The surface of Cas2 that this nanobody covers is made of a helix, neighboring beta strands and an acidic loop, with many nonpolar side chains among them. The target, a CRISPR-associated endonuclease, comes from a Candidatus Bathyarchaeota archaeon. All structures and changes in binding described here come from computation, with nothing measured in the laboratory.

Target sequence: MGRKSRAQKIIDSIEKDIESEFQYLIVYDFRKIQATNRFWTNLNEIIGRLGGEMLQYSVYFGPIKGAIAVHDLVEGYGGEAAGFVILKNFERRYVRNS

Starting nanobody: QVKLEESGGGSVQTGGSLRLTCAASGRTSSIYTMGWFRQAPGKEREFVSGIDRNGRNIGYADSVKGRFTISRDNAKNTVDLQMNSLKPEDTAIYYCAAAPIRPISWGPLNFYYWGQGTQVTVSS

Predicted starting complex, target first:
Amino acid sequence: MGRKSRAQKIIDSIEKDIESEFQYLIVYDFRKIQATNRFWTNLNEIIGRLGGEMLQYSVYFGPIKGAIAVHDLVEGYGGEAAGFVILKNFERRYVRNS
Amino acid sequence: QVKLEESGGGSVQTGGSLRLTCAASGRTSSIYTMGWFRQAPGKEREFVSGIDRNGRNIGYADSVKGRFTISRDNAKNTVDLQMNSLKPEDTAIYYCAAAPIRPISWGPLNFYYWGQGTQVTVSS
């Protein structure tokens, strides 16, 4: 246990001024093994610090910094992650990107 | 701050080849995925090719498969697009783009950083 959690190290590495008007979905999978307790602890820390929410198991929804952090956490624990943008202009009602 | 700079554009006859290079500078640790888009006059910007950090996820638009090859050099922070068997329909401004995550689809809104573009012109 270092002085900083893996979540905090990831958060510190994110560009401070990165911003987006959009929200993001991150979907992920740990096909080989179940995620560890440490993964879940770090995921909850990311959500607490950067916002967002789990819509269901393995689906994160939130702002760009939270999405980057979740993506990197999953990859760091050996999972596979991918994400996409949710348009909010007309379309938090399921409209795809432009 | 990430800066993307394209080079290698120019004019070539049908059947010719060009190699585009995109060099990333600044906070390059923020880049997970890099790719190429293009835009012809009067048309929407379209995906050409993309590649993730470790080269495992590579995409090509159907219109360029078999003719274009994307490659990435993480030590140089560059991505290249080798374009062979060029056609007049390939004429466009080609843009380098990058994203901090792996996109589930190659749509332009999934790419956060953009270059200024380089012109490719293919004459008959």

Residues are numbered sequentially along each chain, without an antibody numbering scheme. In the starting model, the binder's CDR3 loop lies across the target's helix at Ile68 and His71 and follows the strand from Ala81 to Val85. The binder's CDR1 and N-terminus reach target Ser13 and Glu15. Every mutation is in the binder, and each variant is compared with the parent sequence, meaning the best design so far.

What happens when both tyrosines in Y32W/Y113F become other aromatic residues? The calculation shows no real preference, and the parent sequence stays. In CDR1, Trp32 still rests against target His71 and Glu75 but lacks the tyrosine's hydrogen bond to Glu75. In CDR3, Phe113 gives up a hydrogen bond to target Glu15 and only grazes Ile18. Binder Ser30 gains a hydrogen bond to the target's Glu15 backbone, and binder Pro100 reaches target Ile18. Either these gains offset the losses or the two hydroxyls contribute little.

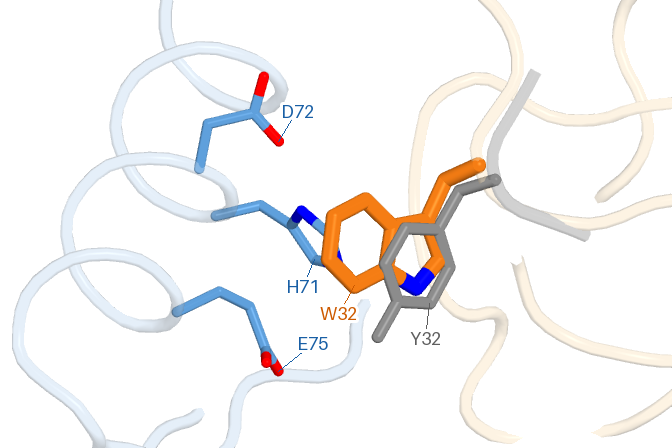
Y32W is shown beside target His71, Asp72 and Glu75, with the old side chain gray, the new one orange and target residues blue, as in every close-up. Throughout, dashed lines are the polar contacts of just the one model drawn; the text follows the consensus of the predictions, so the two can differ.

How does S30Y, which places a large ring in CDR1, fare? It is disfavored by the calculation. Ser30 hardly meets target Glu15, whereas Tyr30 lies against Ser13, Ile14 and Glu15 and hydrogen bonds to their backbone. Binder Ile101 also picks up target Ile26. These gains do not explain the result, and they show that added contacts need not improve predicted binding.

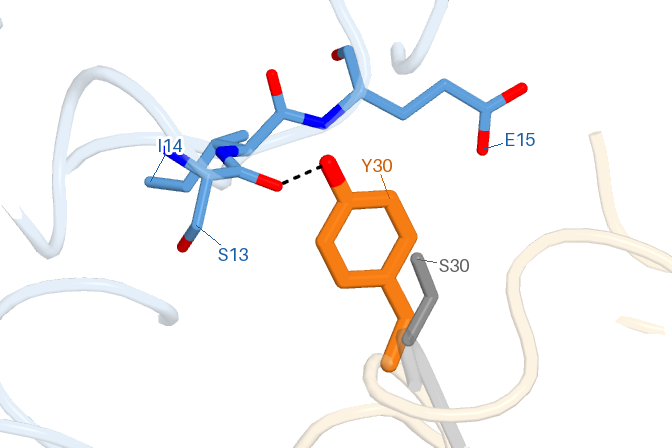
S30Y is shown with target Ser13, Ile14 and Glu15.

What comes of R27S/I101T, which puts small polar residues in CDR1 and CDR3? The calculation strongly disfavors the pair, and the variant cannot be placed reliably on the target. In the parent sequence, Arg27 hydrogen bonds to the target's Ser13 backbone and leans on Glu15, while Ile101 nestles against target Ile68, His71 and Gly83. Serine lacks arginine's reach, and threonine brings a hydroxyl into a largely nonpolar site. Either could be responsible.

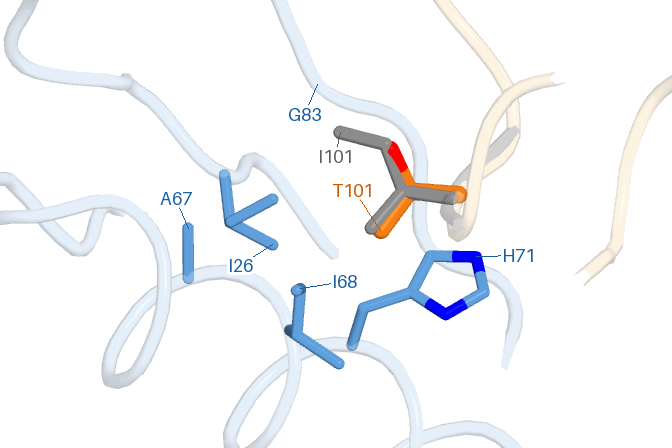
I101T is laid onto the parent's pose, among target Ile26, Ala67, Ile68, His71 and Gly83.

Does P100L, in CDR3, change the prediction? The variant comes out about even and is not kept. Leu100 retains the proline's contact with target Ile68 and adds Ile18. Both side chains are nonpolar, which probably suits these isoleucines, but the longer reach brings no clear gain.

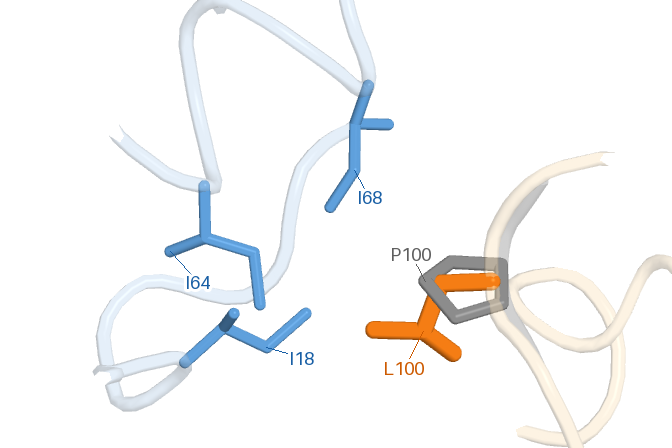
P100L is shown near target Ile18, Ile64 and Ile68.

And L109I, which moves a branch point in a CDR3 side chain? It is neither favored nor disfavored, so the parent sequence is unchanged. Leu109 sits against target Leu87, and Ile109 touches both Leu87 and Phe22. This nonpolar loop patch seems to accept either shape.

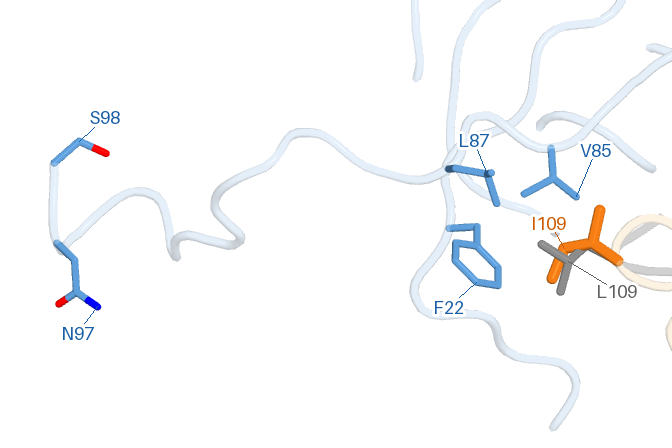
L109I is shown with target Phe22, Val85 and Leu87.

What is the effect of Y32S/I104L, spanning CDR1 and CDR3? This variant is favored by the calculation and becomes the parent sequence. Ser32 gives up the tyrosine's contacts with target Glu75 and only brushes His71, while binder Arg53 now forms a salt bridge with Glu75. Leu104 keeps the isoleucine's contacts with target Ala82, Gly83 and Phe84, including the backbone hydrogen bond to Gly83, and extends to Val27. Binder Ile101 gains target Ile26 and Ala67. Removing the ring may let the loops settle, or leucine may fit the strand better, but neither mutation is tested alone.

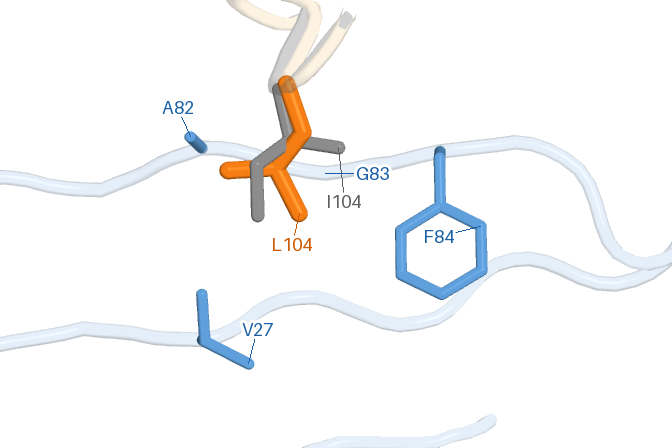
I104L is shown against target Val27, Ala82, Gly83 and Phe84.

How does the same isoleucine-to-leucine exchange do in I101L? The calculation disfavors it by a wide margin. Ile101 sits between the target's helix and strands, touching Ile26, Ala67, Ile68, His71 and Gly83. Leu101 loses Ile26 and Ile68. Since the two side chains are equally large and similarly hydrophobic, shape is the likely cause: isoleucine's branch next to the backbone seems to suit this site.

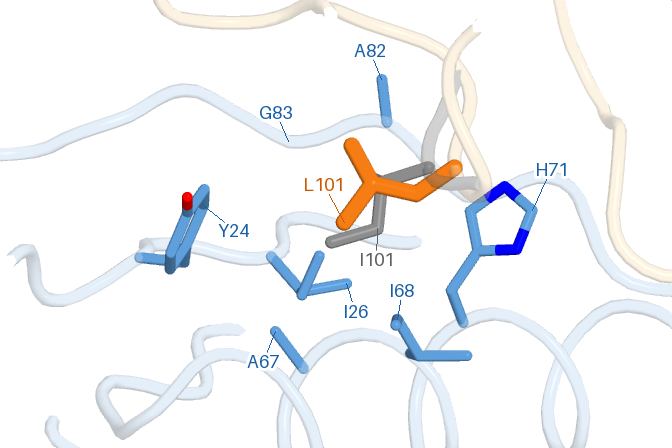
I101L is shown among target residues including Ile26, Ala67, Ile68, His71 and Gly83.

What does R102Y/Y113N do at two CDR3 positions? It is heavily disfavored, and no dependable model of the complex emerges. In the parent sequence, Arg102 hydrogen bonds through its backbone to target His71 and Gly83, rests on Ala82, and reaches the Ala81 backbone with its side chain. Tyr113 hydrogen bonds to target Glu15. A rigid ring may not follow arginine's path, and asparagine may fall short of Glu15, but this variant cannot separate the two effects.

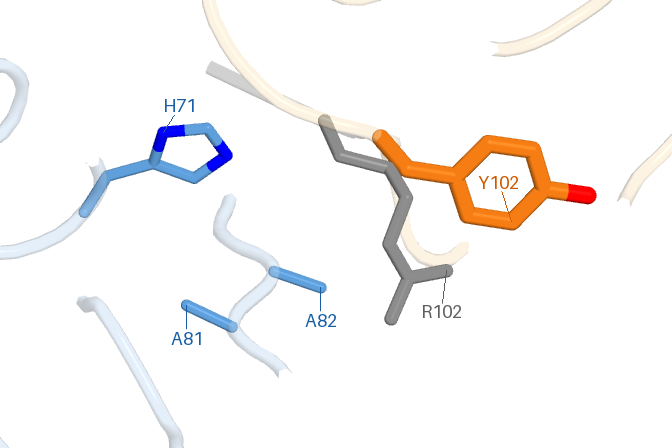
R102Y is laid onto the parent's pose beside target His71, Ala81 and Ala82.

What if leucine at 101 comes with a positive charge at 113, in I101L/Y113R? The calculation weighs strongly against this variant, whose position on the target is uncertain. Arginine could in principle pair with target Glu15, the partner of Tyr113, but there is no sign of a rescue. Because I101L is already very costly alone, little can be inferred here about Y113R.

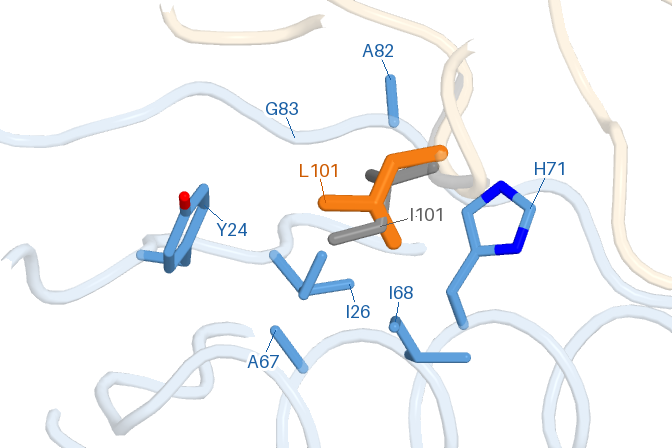
I101L from this pair is shown with target Ile26, Ala67, Ile68, His71 and Gly83.

How does Y113N behave by itself? It is disfavored, though less severely than when paired with R102Y. The hydrogen bond to target Glu15 disappears, and Asn113 makes no lasting contact with the target. Phenylalanine also lacks that bond yet is tolerated in Y32W/Y113F, so losing the aromatic ring may matter more than losing the hydroxyl.

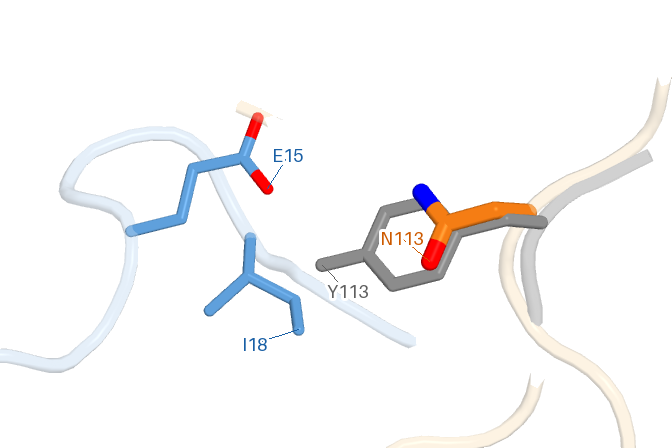
Y113N is shown near target Glu15 and Ile18.

What follows from R102M, which keeps a long, flexible side chain but removes its charge? Predicted binding is strongly disfavored. Met102 preserves the backbone hydrogen bonds to target His71 and Gly83 and the contact with Ala82. Only the hydrogen bond to the target's Ala81 backbone is lost. That points to arginine's charged, hydrogen-donating tip, which methionine cannot imitate.

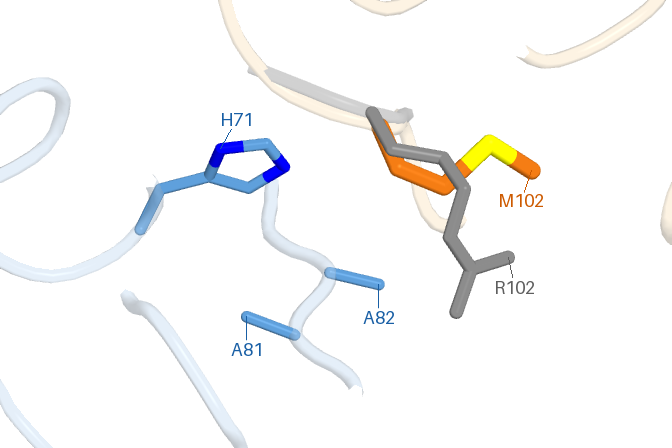
R102M is shown with target His71, Ala81 and Ala82.

How does the calculation judge Y112F, the removal of a hydroxyl in CDR3? It strongly disfavors the mutation. Tyr112 lies against target Ile18 and Ile64 and hydrogen bonds to the Glu19 backbone. Phe112 keeps both isoleucines and adds target Ser20 and Tyr24, but cannot make the hydrogen bond. The hydroxyl appears to anchor the ring in a way that extra packing does not replace.

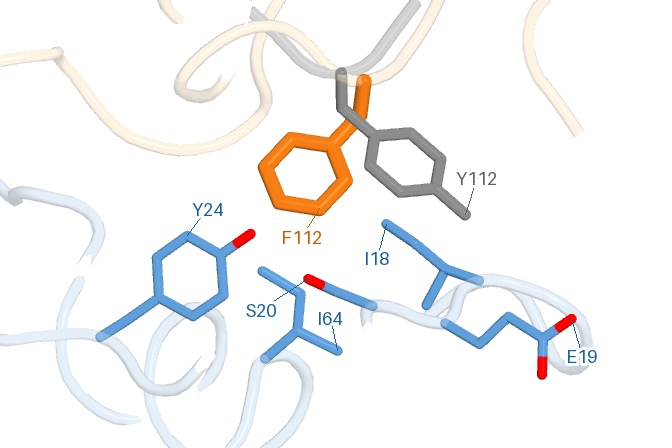
Y112F is shown among target Ile18, Glu19, Ser20, Tyr24 and Ile64.

Where does S32G/L104V lead, with both side chains made smaller? The variant is disfavored by the calculation. Gly32 loses the serine's faint contact with target His71. Val104 stays on the target's Ala82 to Phe84 stretch, with its backbone hydrogen bond intact, but no longer reaches Val27. Salt bridges from binder Arg53 to target Glu75 and from binder Arg56 to target Glu80 also disappear. A looser CDR1 and thinner packing at 104 are both plausible causes.

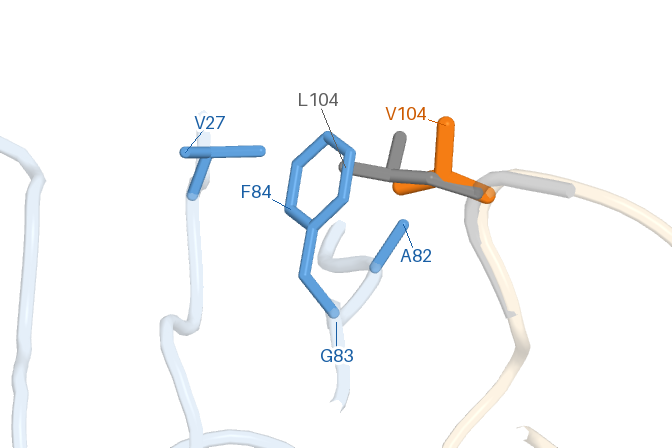
L104V is shown with target Val27, Ala82, Gly83 and Phe84.

What about P100K/L104T, which makes two CDR3 positions polar? The calculation is firmly against it and yields no trustworthy binding arrangement. In the parent sequence, Pro100 meets target Ile68, and Leu104 covers a patch including Val27 and Phe84. A charge at one and a hydroxyl at the other would be costly to bury against such nonpolar partners, though their separate shares are unknown.

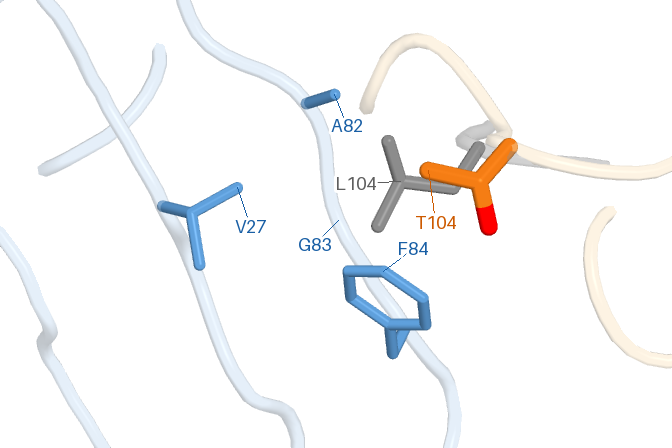
L104T is shown against target Val27, Ala82, Gly83 and Phe84.

What results from exchanging a ring for a branched chain in Y112I? This mutation is disfavored by a large margin. Ile112 holds none of the tyrosine's contacts with target Ile18, Ile64 or the Glu19 backbone, and binder Arg27 stops leaning on target Glu15. Together with Y112F, this suggests that hydrophobicity is not enough: the site seems to need a ring long enough to deliver a hydroxyl to the loop.

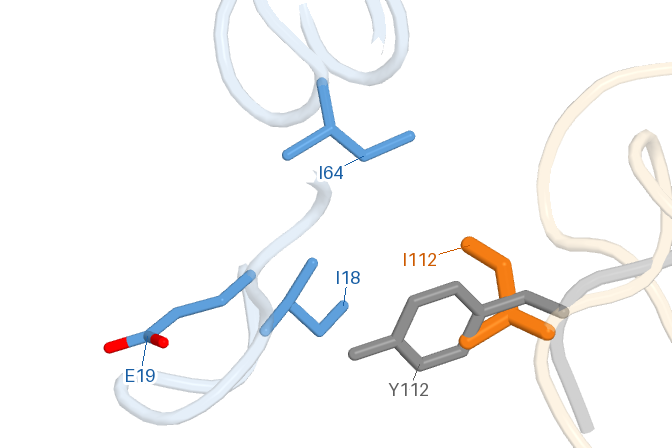
Y112I is shown with target Ile18, Glu19 and Ile64.

How is R102L received? The calculation sharply disfavors it and cannot settle on a bound position. Like methionine, leucine has no donor to replace arginine's hydrogen bond to the target's Ala81 backbone. Its branching might also disturb the neighboring backbone bonds, although no reliable model is available to show this.

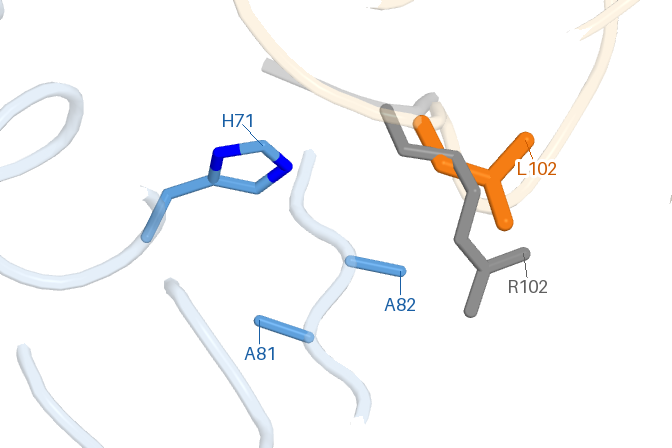
R102L is laid onto the parent's pose near target His71, Ala81 and Ala82.

What does Y113R do on its own? It is strongly disfavored by the calculation. Despite their opposite charges, Arg113 only skims target Glu15, and the tyrosine's hydrogen bond is gone. Binder Tyr112 bonds to Glu15 instead, abandoning target Glu19 and Ile64. Binder Ile101 loses target Ala67, while framework Gln1 gains a hydrogen bond to target Asp17. Displacing Tyr112 may explain why arginine costs more here than asparagine.

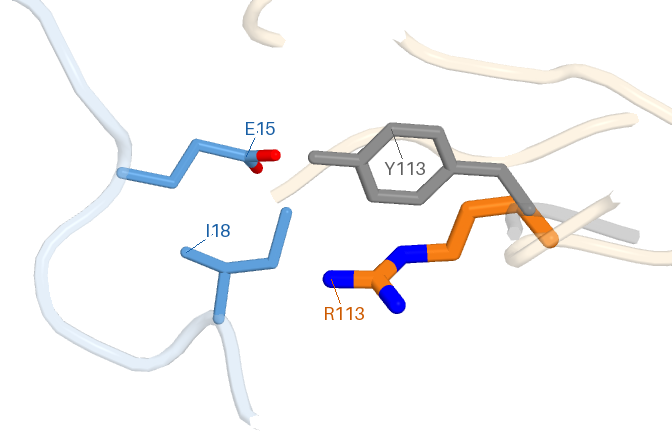
Y113R is shown beside target Glu15 and Ile18.

What happens when P103L replaces a proline in the middle of CDR3? The calculation favors it, and it becomes the parent sequence. Pro103 only grazes target Gly83, and Leu103 only grazes Ala82 and Gly83. Binder Arg53 loses its salt bridge to target Glu75, Ile101 loses target Ala67, and Leu104 loses target Val27. The contacts do not account for the gain. Releasing proline's backbone constraint may help binder residues 102 and 104 align with the target strand, but that is conjecture.

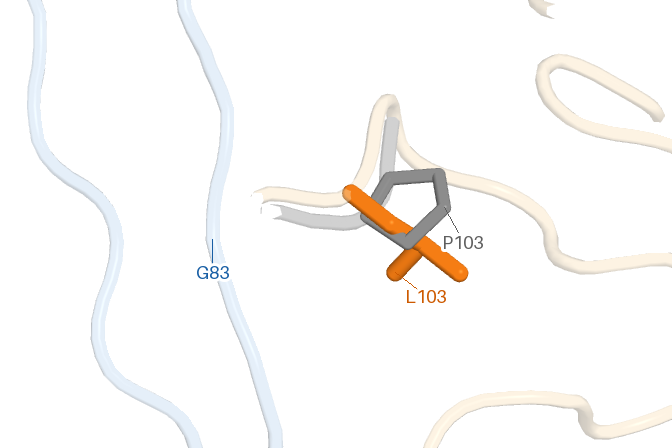
P103L is shown next to target Gly83.

The best design overall carries Y32S/P103L/I104L. The calculation favors it greatly over the starting nanobody, and its interface is modelled with confidence.

Final sequence: QVKLEESGGGSVQTGGSLRLTCAASGRTSSISTMGWFRQAPGKEREFVSGIDRNGRNIGYADSVKGRFTISRDNAKNTVDLQMNSLKPEDTAIYYCAAAPIRLLSWGPLNFYYWGQGTQVTVSS

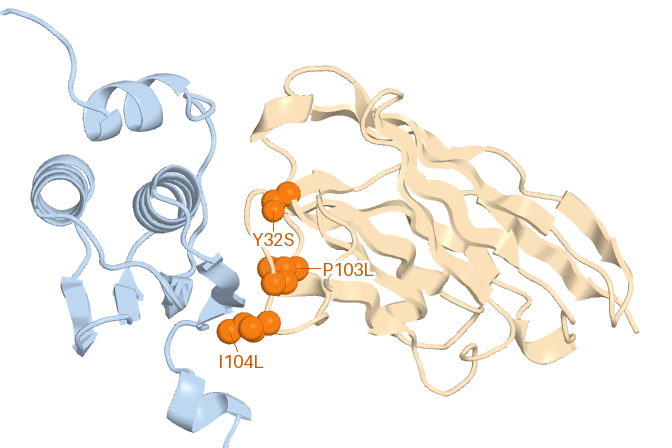
The final complex has the target in pale blue, the binder in pale orange and the side chains that differ from the start as orange spheres.

Against this target, the predictions favor a CDR3 that hydrogen bonds backbone to backbone with target Gly83 and is held by precisely fitting side chains. Binder position 101 prefers isoleucine between the target's helix and strands, 102 prefers arginine reaching the target's Ala81 backbone, and 112 prefers tyrosine, its ring against target Ile18 and Ile64 and its hydroxyl bonded to the Glu19 backbone. An aromatic residue appears best at 113.

Around that core, the predictions favor leucine over proline at binder position 103, and leucine at 104 together with serine at 32. Positions 100 and 109 accept the nonpolar alternatives tried. Binder Arg27 and Asn110 keep their hydrogen bonds to the target backbone, though neither is tested alone. The computed results argue against reshaping Ile101, removing the polar tips of Arg102 or Tyr112, and placing tyrosine at 30 or arginine or asparagine at 113. Variants that put polar residues on the nonpolar patches also fare poorly, and extra contacts alone are no guide to better predicted binding.